The binder covered a surface on a PepSY domain-containing protein from Pseudomonadota where two helices lie near the exposed edge of a β-strand. Hydrophobic side chains line this surface, and charged ones border it. Every structure and binding outcome described here came from computation, with none measured.

Target sequence: MKTLITLLTATALTATPALAQNKAAQKRAEQKAASEALARGEILPIVKVLEIATGIVPGDVLKVKLEREPFGFKYEVKILAKNGRVREVEIDARNGKLLKIEDD

Starting design, a 91-residue minibinder: SDDPMEFAIPTPGQAEERRRQFVERMRRLPAEDREAFREDLELRVLAAGVPPEDIARVRRLAEEGRGEEAAAEAFRVIFRQVQGFRRRKAQ

Here is the predicted structure of the unmutated complex.
Amino acid sequence: MKTLITLLTATALTATPALAQNKAAQKRAEQKAASEALARGEILPIVKVLEIATGIVPGDVLKVKLEREPFGFKYEVKILAKNGRVREVEIDARNGKLLKIEDD
Amino acid sequence: SDDPMEFAIPTPGQAEERRRQFVERMRRLPAEDREAFREDLELRVLAAGVPPEDIARVRRLAEEGRGEEAAAEAFRVIFRQVQGFRRRKAQ
């Protein structure tokens, strides 16, 4: 094994694992906050959000994402609308209020 | 994506393949990743809004080290919840 490649590989691996561990820890913390909020009934479950979102934008639900925000949590619901475009409906996870609709 | 806060909504025709993928992910996990996987399962069952007894059953299986069974049961109870939503929209 060439000495230069080993040195560069070791340096990159050291920095990369540390950054990956920090991102992983943050993601686990957000995951735990979401689980606690769901368990306490502070945010709506997915099925309720799907009912709200498809009532606003009729279509086939492709994906739902729960995201942490400074104000709390939001759901992003990707819907394949009848016109063939994917639209993203953003819902406040606490109360089901529409935050935004975006074209994907 | 394996983001635990991102939920793909499988169709009935996709259900068996998605179940197998979910269980196989558990089978292949190194020991150091199993706690994260248990947390992922718990988030998914909570987010689906399944009854408390189903949550408790999945948690118990996971805590007993029966990870493949926990994954299979989690998928089953979540899929049932989503199928209920789909039947209501289809009617």
């Amino acid at each position: 094994m060439k000495t230069l490649i080993t040195l560069l590989t070791a340096t990159a691996l050291t920095a990369t694992p540390a950054l990956a561990q920090n991102k992983a820890a943050q993601k686990r913390a957000e995951q735990k906050a979401a689980s606690e909020a769901l368990a306490r009934g502070e945010i709506l479950p997915i099925v309720k959000v799907l009912e709200i979102a498809t009532g606003i934008v009729p279509g086939d639900v492709l994906k739902v994402k729960l995201e942490r925000e400074p104000f709390g949590f939001k759901y992003e619901v990707k819907i394949l609308a009848k016109n063939g475009r994917v639209r993203e409906v953003e819902i406040d996870a606490r109360n089901g209020k529409l935050l935004k609709i975006e074209d994907d | 994506s394996d983001d635990p806060m991102e939920f793909a909504i499988p169709t009935p025709g996709q259900a068996e393949e998605r179940r197998r993928q979910f269980v196989e992910r558990m089978r292949r996990l190194p020991a150091e990743d199993r706690e994260a996987f248990r947390e992922d399962l718990e988030l998914r069952v909570l987010a689906a809004g399944v009854p408390p007894e189903d949550i408790a059953r999945v948690r118990r299986l996971a805590e007993e080290g029966r990870g493949e069974e926990a994954a299979a049961e989690a998928f089953r109870v979540i899929f049932r919840q989503v199928q209920g939503f789909r039947r209501r929209k289809a009617q």

At the start, the binder's Met5 and Phe7 made backbone hydrogen bonds to Leu66 and Val64 on the target strand. The binder's second helix, carrying Glu39, Leu43, Leu46 and Ala47, lay along the target helix spanning Arg28 to Ala39 and reached the target's Ile46. Its fourth helix met the other target helix around Val47 and Glu51. Each step made one replacement in the best design so far and was compared with that design.

The effect of Phe7Lys on predicted binding was strongly negative. On the binder's short strand, Phe7 had packed against the target's Ile46 and Val64 while its backbone paired with Val64. With lysine, no reliable bound arrangement emerged. A flexible, charged side chain is probably a poor substitute for a ring on this hydrophobic patch.

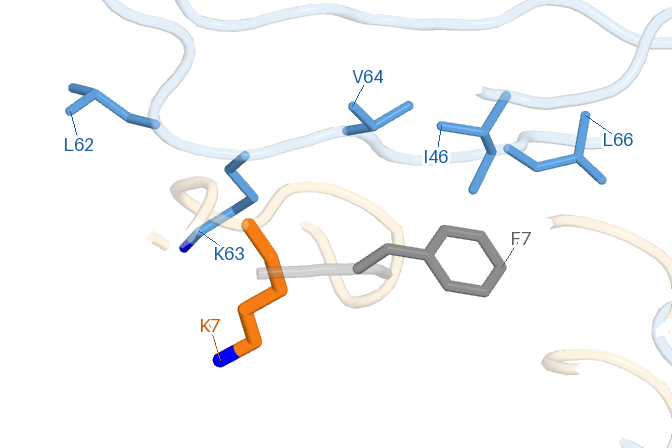
Phe7Lys laid onto the earlier design's pose near target Ile46, Val64 and Leu66, with the old side chain gray, the new one orange and target residues blue. These views use one predicted model apiece and draw its polar contacts as dashes; the text goes by what most predictions agree on, which may be fewer bonds.

Swapping in Leu46Phe left the design a much weaker binder in the prediction. Leu46, on the binder's second helix, had rested against the target's Ser35, Leu38 and Ala39, and the variant could not be placed on the target with confidence. Both side chains are hydrophobic, so the likely problem was fitting a broad, rigid ring against the helix.

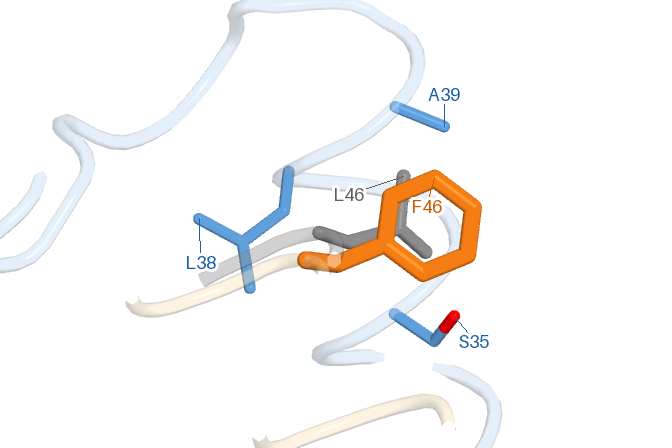
Leu46Phe beside target Ser35, Leu38 and Ala39.

Predicted affinity after Glu39Trp stood far below that of the starting design. The binder's Glu39 had formed salt bridges with the target's Arg28 and Lys32 and a hydrogen bond to Gln31. Tryptophan instead packed on Lys32 and Ser35, and the binder's Leu43 lost touch with Gln31. Although the binder's Asp3 gained a salt bridge to target Lys65, giving up an acid beside a basic patch seems to have cost more.

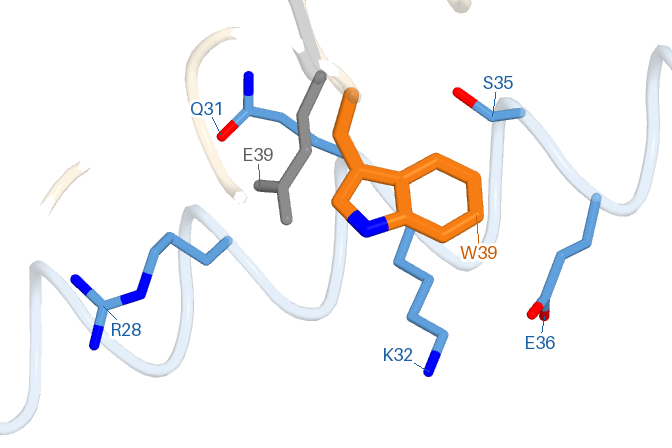
Glu39Trp among target Arg28, Gln31, Lys32 and Ser35.

Phe85Arg had a negative effect on computed binding. Phe85, on the binder's fourth helix, had covered the target's Val47, Leu50 and Glu51. Arginine let go of Leu50 and formed a salt bridge with Glu51, while the binder's Arg88 lost its own bridge to that residue. The replacement apparently gave up hydrophobic cover merely to change Glu51's partner.

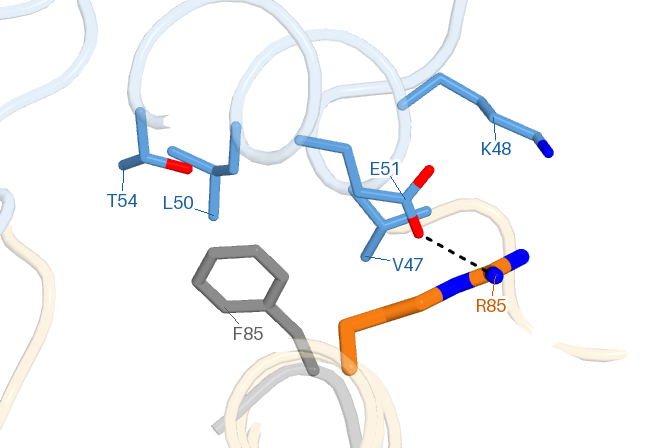
Phe85Arg beside target Val47, Leu50 and Glu51.

Swapping in Phe85Trp produced what was predicted to be a stronger binder. Tryptophan packed on the same target residues as phenylalanine had, Val47, Leu50 and Glu51, so the contacts alone did not explain the gain. Its larger ring system may have covered them more fully, including the nonpolar stem of the glutamate. This became the best design so far, and Trp85 was carried forward.

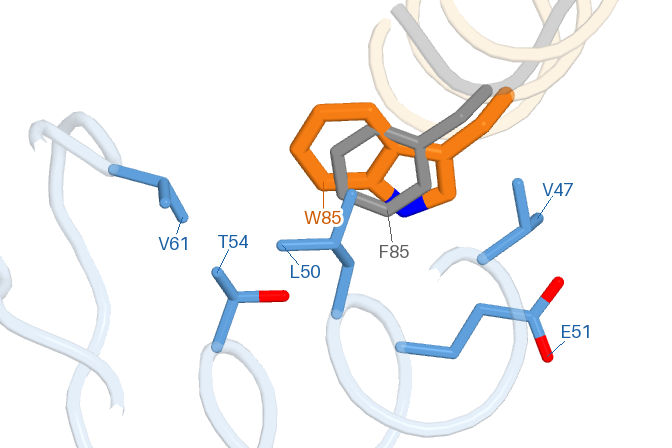
Phe85Trp beside target Val47, Leu50, Glu51, Thr54 and Val61.

After Ile9Trp, modelled affinity fell far below that of the best design so far. Ile9, in the loop after the binder's strand, had packed on the target's Val61 and Val64. Tryptophan reached Ile46 as well, and some packing appeared elsewhere. However, the binder's Glu39 lost its salt bridges to target Arg28 and Lys32, and Arg88 lost its bridge to target Glu51. Making room for the ring may have disturbed distant parts of the interface.

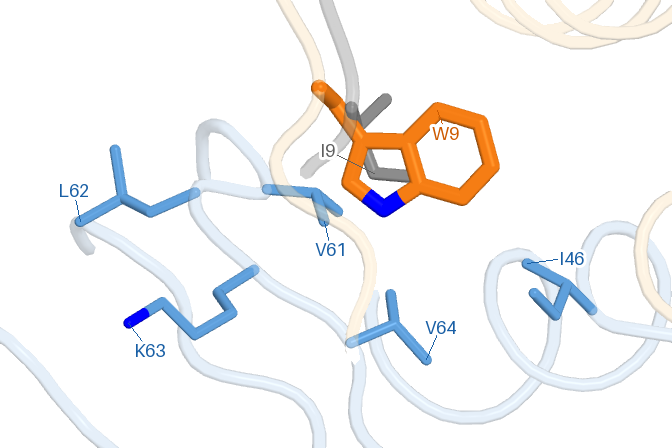
Ile9Trp near target Ile46, Val61 and Val64.

The predicted effect of Gly49Val was strongly negative. Gly49, in the loop following the binder's second helix, had only grazed the target's Pro45, yet with valine there was no dependable model of the complex. So light a contact explains little. Glycine can adopt backbone angles that are difficult for valine, and the loop may have needed that freedom or simply lacked room.

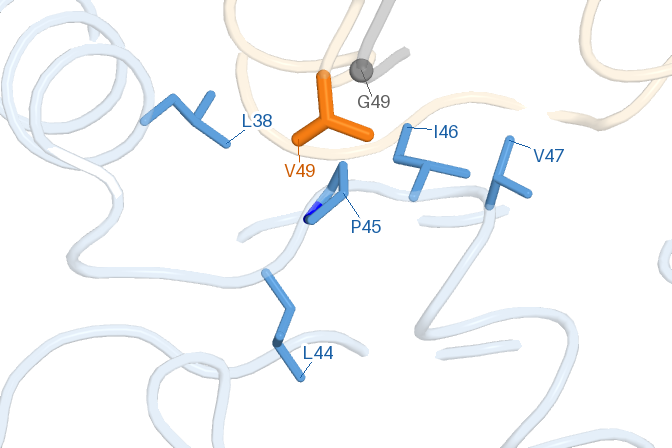
Gly49Val laid onto the earlier design's pose near target Pro45, Ile46 and Val47.

Introducing Ala47Glu was predicted to make a much weaker binder. Ala47, near the end of the binder's second helix, had packed on the target's Ile46 and made a backbone hydrogen bond with it. Glutamate kept both and reached target Leu38, but the binder shifted. Its Ile9 left target Val64, and its Glu39 parted from Arg28 and Lys32. Both the added length and a charge among hydrophobic neighbours could have contributed.

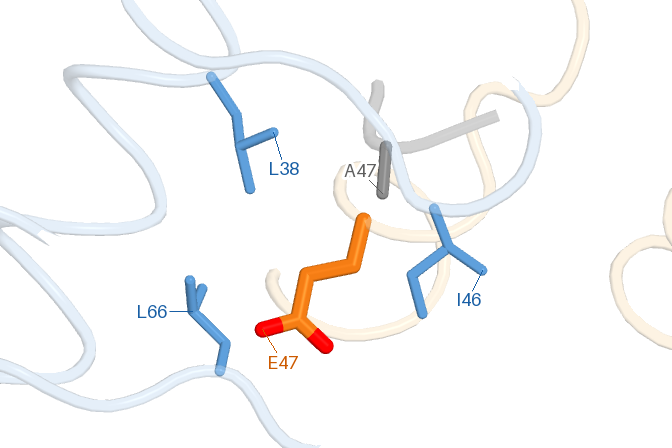
Ala47Glu near target Leu38, Ile46 and Leu66.

With Ile9Val, computed affinity stood about level with that of the best design so far. The shorter side chain held on to the target's Val61 but no longer reached Val64, and the binder's Glu39 lost its bridge to target Lys32. This loop position seemed to tolerate trimming much better than the bulk of tryptophan. Ile9 was kept.

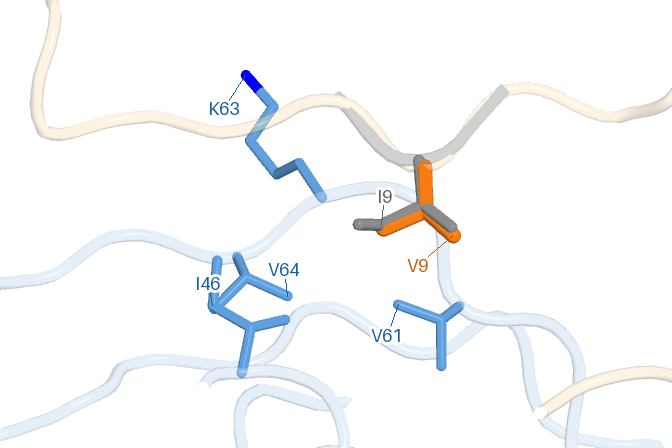
Ile9Val near target Val61 and Val64.

Ala47Phe had a large negative effect on predicted binding. The ring extended alanine's contact with the target's Ile46 to Ala34, Leu38 and Leu66, and the backbone hydrogen bond survived. The binder moved, however, gaining some contacts while its Leu43 left target Ala34, Met5 left Glu67, and Glu39 left Lys32. Even an uncharged side chain fared badly here, which pointed to size as a problem.

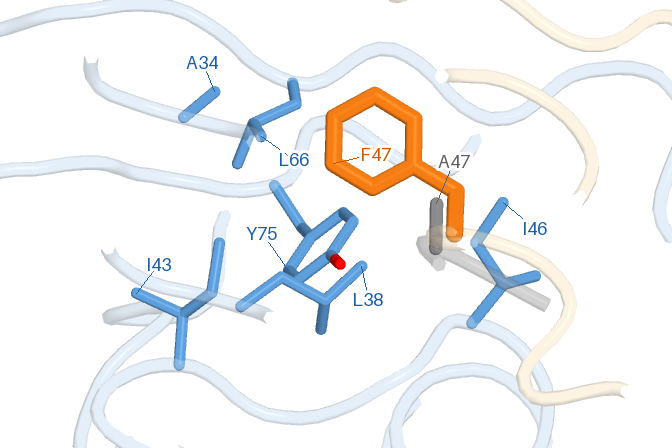
Ala47Phe among target Ala34, Leu38, Ile46 and Leu66.

Swapping in Ala47Val left the design a far weaker binder by prediction. Valine kept alanine's contacts with the target's Ile46 and added Leu38, and the binder's Ile9 gained a backbone hydrogen bond to target Leu62. Meanwhile, the binder's Met5, Glu39 and Leu46 lost target Phe73, Lys32 and Ala39, respectively. Even modest growth seemed too much where the two backbones came so close, and valine's branching also suits a helix less well.

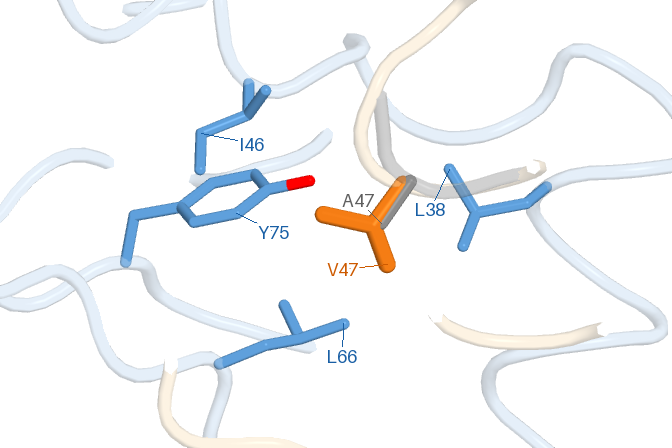
Ala47Val near target Leu38, Ile46 and Leu66.

Predicted affinity after Leu43Phe stood above that of the best design so far. In that design, Leu43 on the binder's second helix had touched the target's Ala34 and Ser35. Phenylalanine packed on Gln31, Ala34, Leu38 and Leu66, spanning the target's helix and strand. As the binder resettled, its Pro4 traded packing on target Gln31 for a hydrogen bond, Phe7 gained packing on Val64, and Met5 exchanged Glu67 and Phe73 for Ala34. The ring probably filled hydrophobic space that leucine had left open. Phe43 was carried forward with Trp85 as the new best design so far.

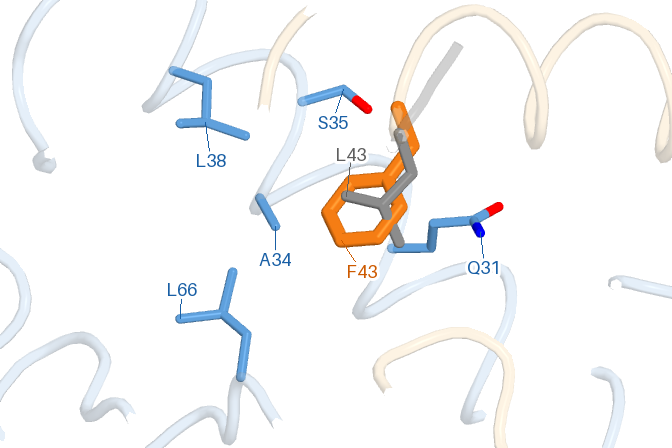
Leu43Phe among target Gln31, Ala34, Ser35, Leu38 and Leu66.

The effect of Arg18Ser on modelled binding was roughly neutral. Neither side chain at this position on the binder's first helix made a lasting contact with the target, which probably explains the indifference. The binder shifted and its Phe7 lost packing on target Val64, with no clear predicted cost. The replacement was not kept.

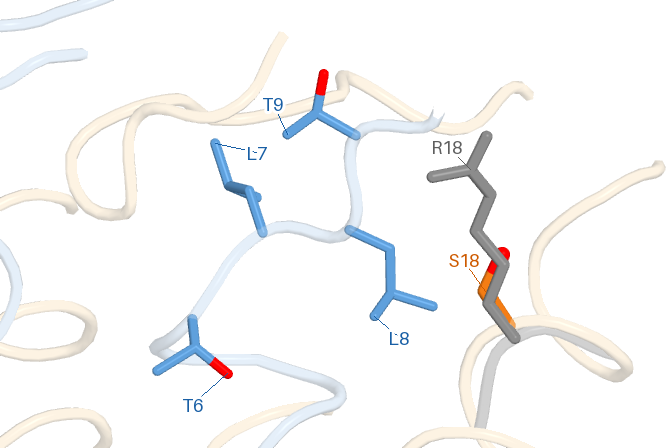
Arg18Ser near target Thr6, Leu7, Leu8 and Thr9.

Swapping in Asp40Tyr gave a binder predicted to be about equally good. Asp40, on the binder's second helix, had hydrogen-bonded to the target's Gln31, which tyrosine only brushed. With a shift in position, the binder's Phe43 gained target Ser35, while Pro4 lost its hydrogen bond to Gln31 and Ala36 left Arg28. These polar links were either minor or offset by the new packing. Asp40 stayed.

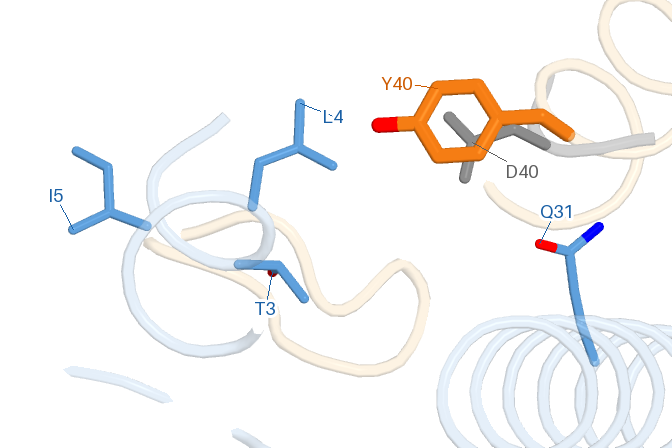
Asp40Tyr near target Leu4, Ile5 and Gln31.

Computed affinity after Ala47Glu, this time made alongside Phe43, stood below that of the best design so far. Glutamate preserved alanine's packing and backbone hydrogen bond with the target's Ile46, but the binder again moved. Its Ile9 picked up target Leu50, both Phe7 and Ile9 lost Val64, and Pro4 lost its hydrogen bond to Gln31. The penalty was milder than before, yet still consistent with a site too tight for a longer side chain.

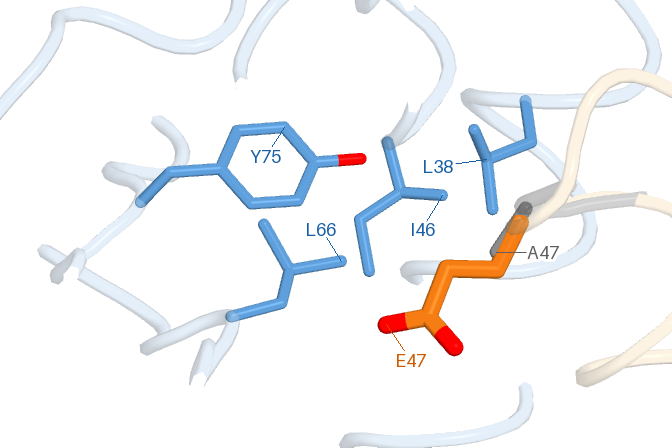
Ala47Glu near target Leu38, Ile46, Leu66 and Tyr75.

Ala48Thr had an essentially neutral effect on predicted binding. At the end of the binder's second helix, Ala48 had skimmed the target's Pro45 and Val47, and threonine lightly touched Ile46 too. The binder's Ala47 lost packing on target Ile46, and Met5 lost Ala34. Position 48 appeared to have a little more room than its neighbours, but the replacement was not adopted.

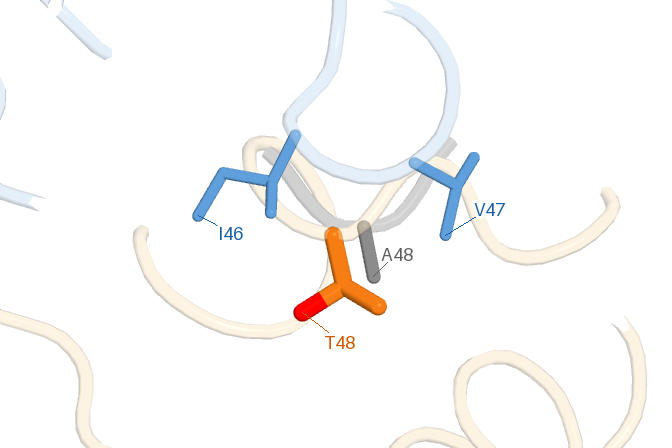
Ala48Thr beside target Ile46 and Val47.

Introducing Arg34Pro left the binder about as strong as before in the prediction. Neither residue, early in the binder's second helix, held a contact with the target. The binder shifted so that its Asp33 formed a salt bridge with target Arg28, while Met5, Phe7 and Ala36 lost some packing. Proline often breaks helices but is tolerated near their beginnings, which may explain the result. Arg34 was retained.

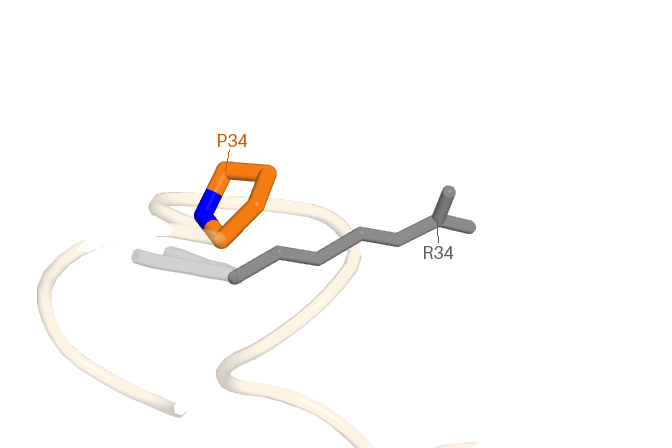
Arg34Pro, with no target residue close enough to be drawn.

Modelled affinity after Ile9Val, now in the design containing Phe43, was about level with that of the best design so far. Valine again kept the target's Val61 and gave up Val64, this time with a shift of the binder. The repeated outcome suggested that isoleucine's extra reach contributed little, and Ile9 remained in place.

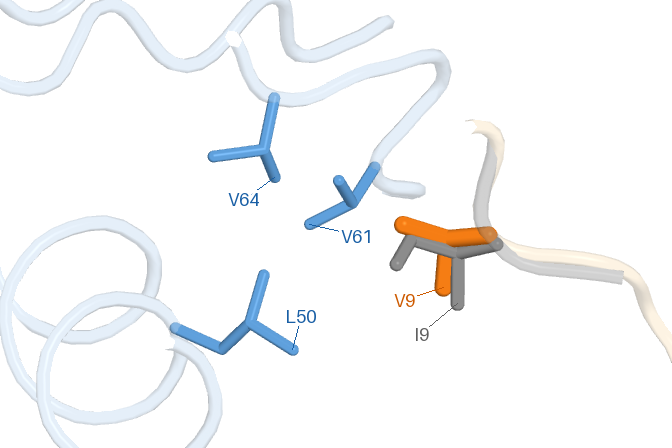
Ile9Val near target Leu50, Val61 and Val64.

The predicted effect of Phe22Tyr was close to neutral. Phe22, on the binder's first helix, had packed on Leu4 near the target's N-terminus, whereas tyrosine found no stable partner. The binder shifted and its Met5 lost target Ala34. The contact with this target loop was probably peripheral, and the replacement was not kept.

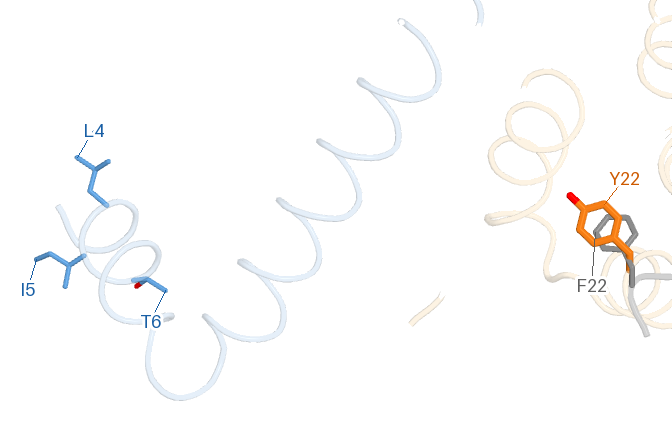
Phe22Tyr near target Leu4, Ile5 and Thr6.

The best design overall was Leu43Phe+Phe85Trp. It was predicted to bind far better than the starting design, and its interface was modelled with confidence.

Final sequence: SDDPMEFAIPTPGQAEERRRQFVERMRRLPAEDREAFREDLEFRVLAAGVPPEDIARVRRLAEEGRGEEAAAEAFRVIFRQVQGWRRRKAQ

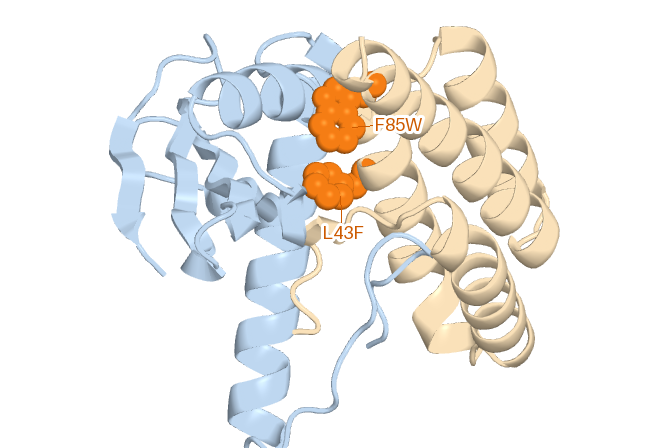
The whole final complex, with the target pale blue, the binder pale orange and the side chains that differ from the start as orange spheres.

For this target, the predictions favor aromatic side chains at three binder positions: phenylalanine at 7 against target Ile46 and Val64, phenylalanine at 43 between Ala34, Leu38 and Leu66, and tryptophan at 85 over Val47, Leu50, Glu51 and Val61. Around them, the favored design keeps its backbone pairing with the target strand through Met5 and Phe7, an acid at 39 facing target Arg28, and Arg88 paired with target Glu51.

Elsewhere the predictions favor restraint in size, with leucine at binder position 46, alanine at 47, glycine at 49 and isoleucine or valine at 9. Binder positions 18, 22, 34, 40 and 48 each accepted the one replacement tried, without benefit. The changes to avoid are a positive charge in place of the rings at 7 or 85, a bulky ring at 9, 39 or 46, and larger residues at 47 or 49. At 9 and 47, bigger side chains often touched more of the target while predicted binding fell, so a new contact is best judged by what the rest of the interface gives up for it.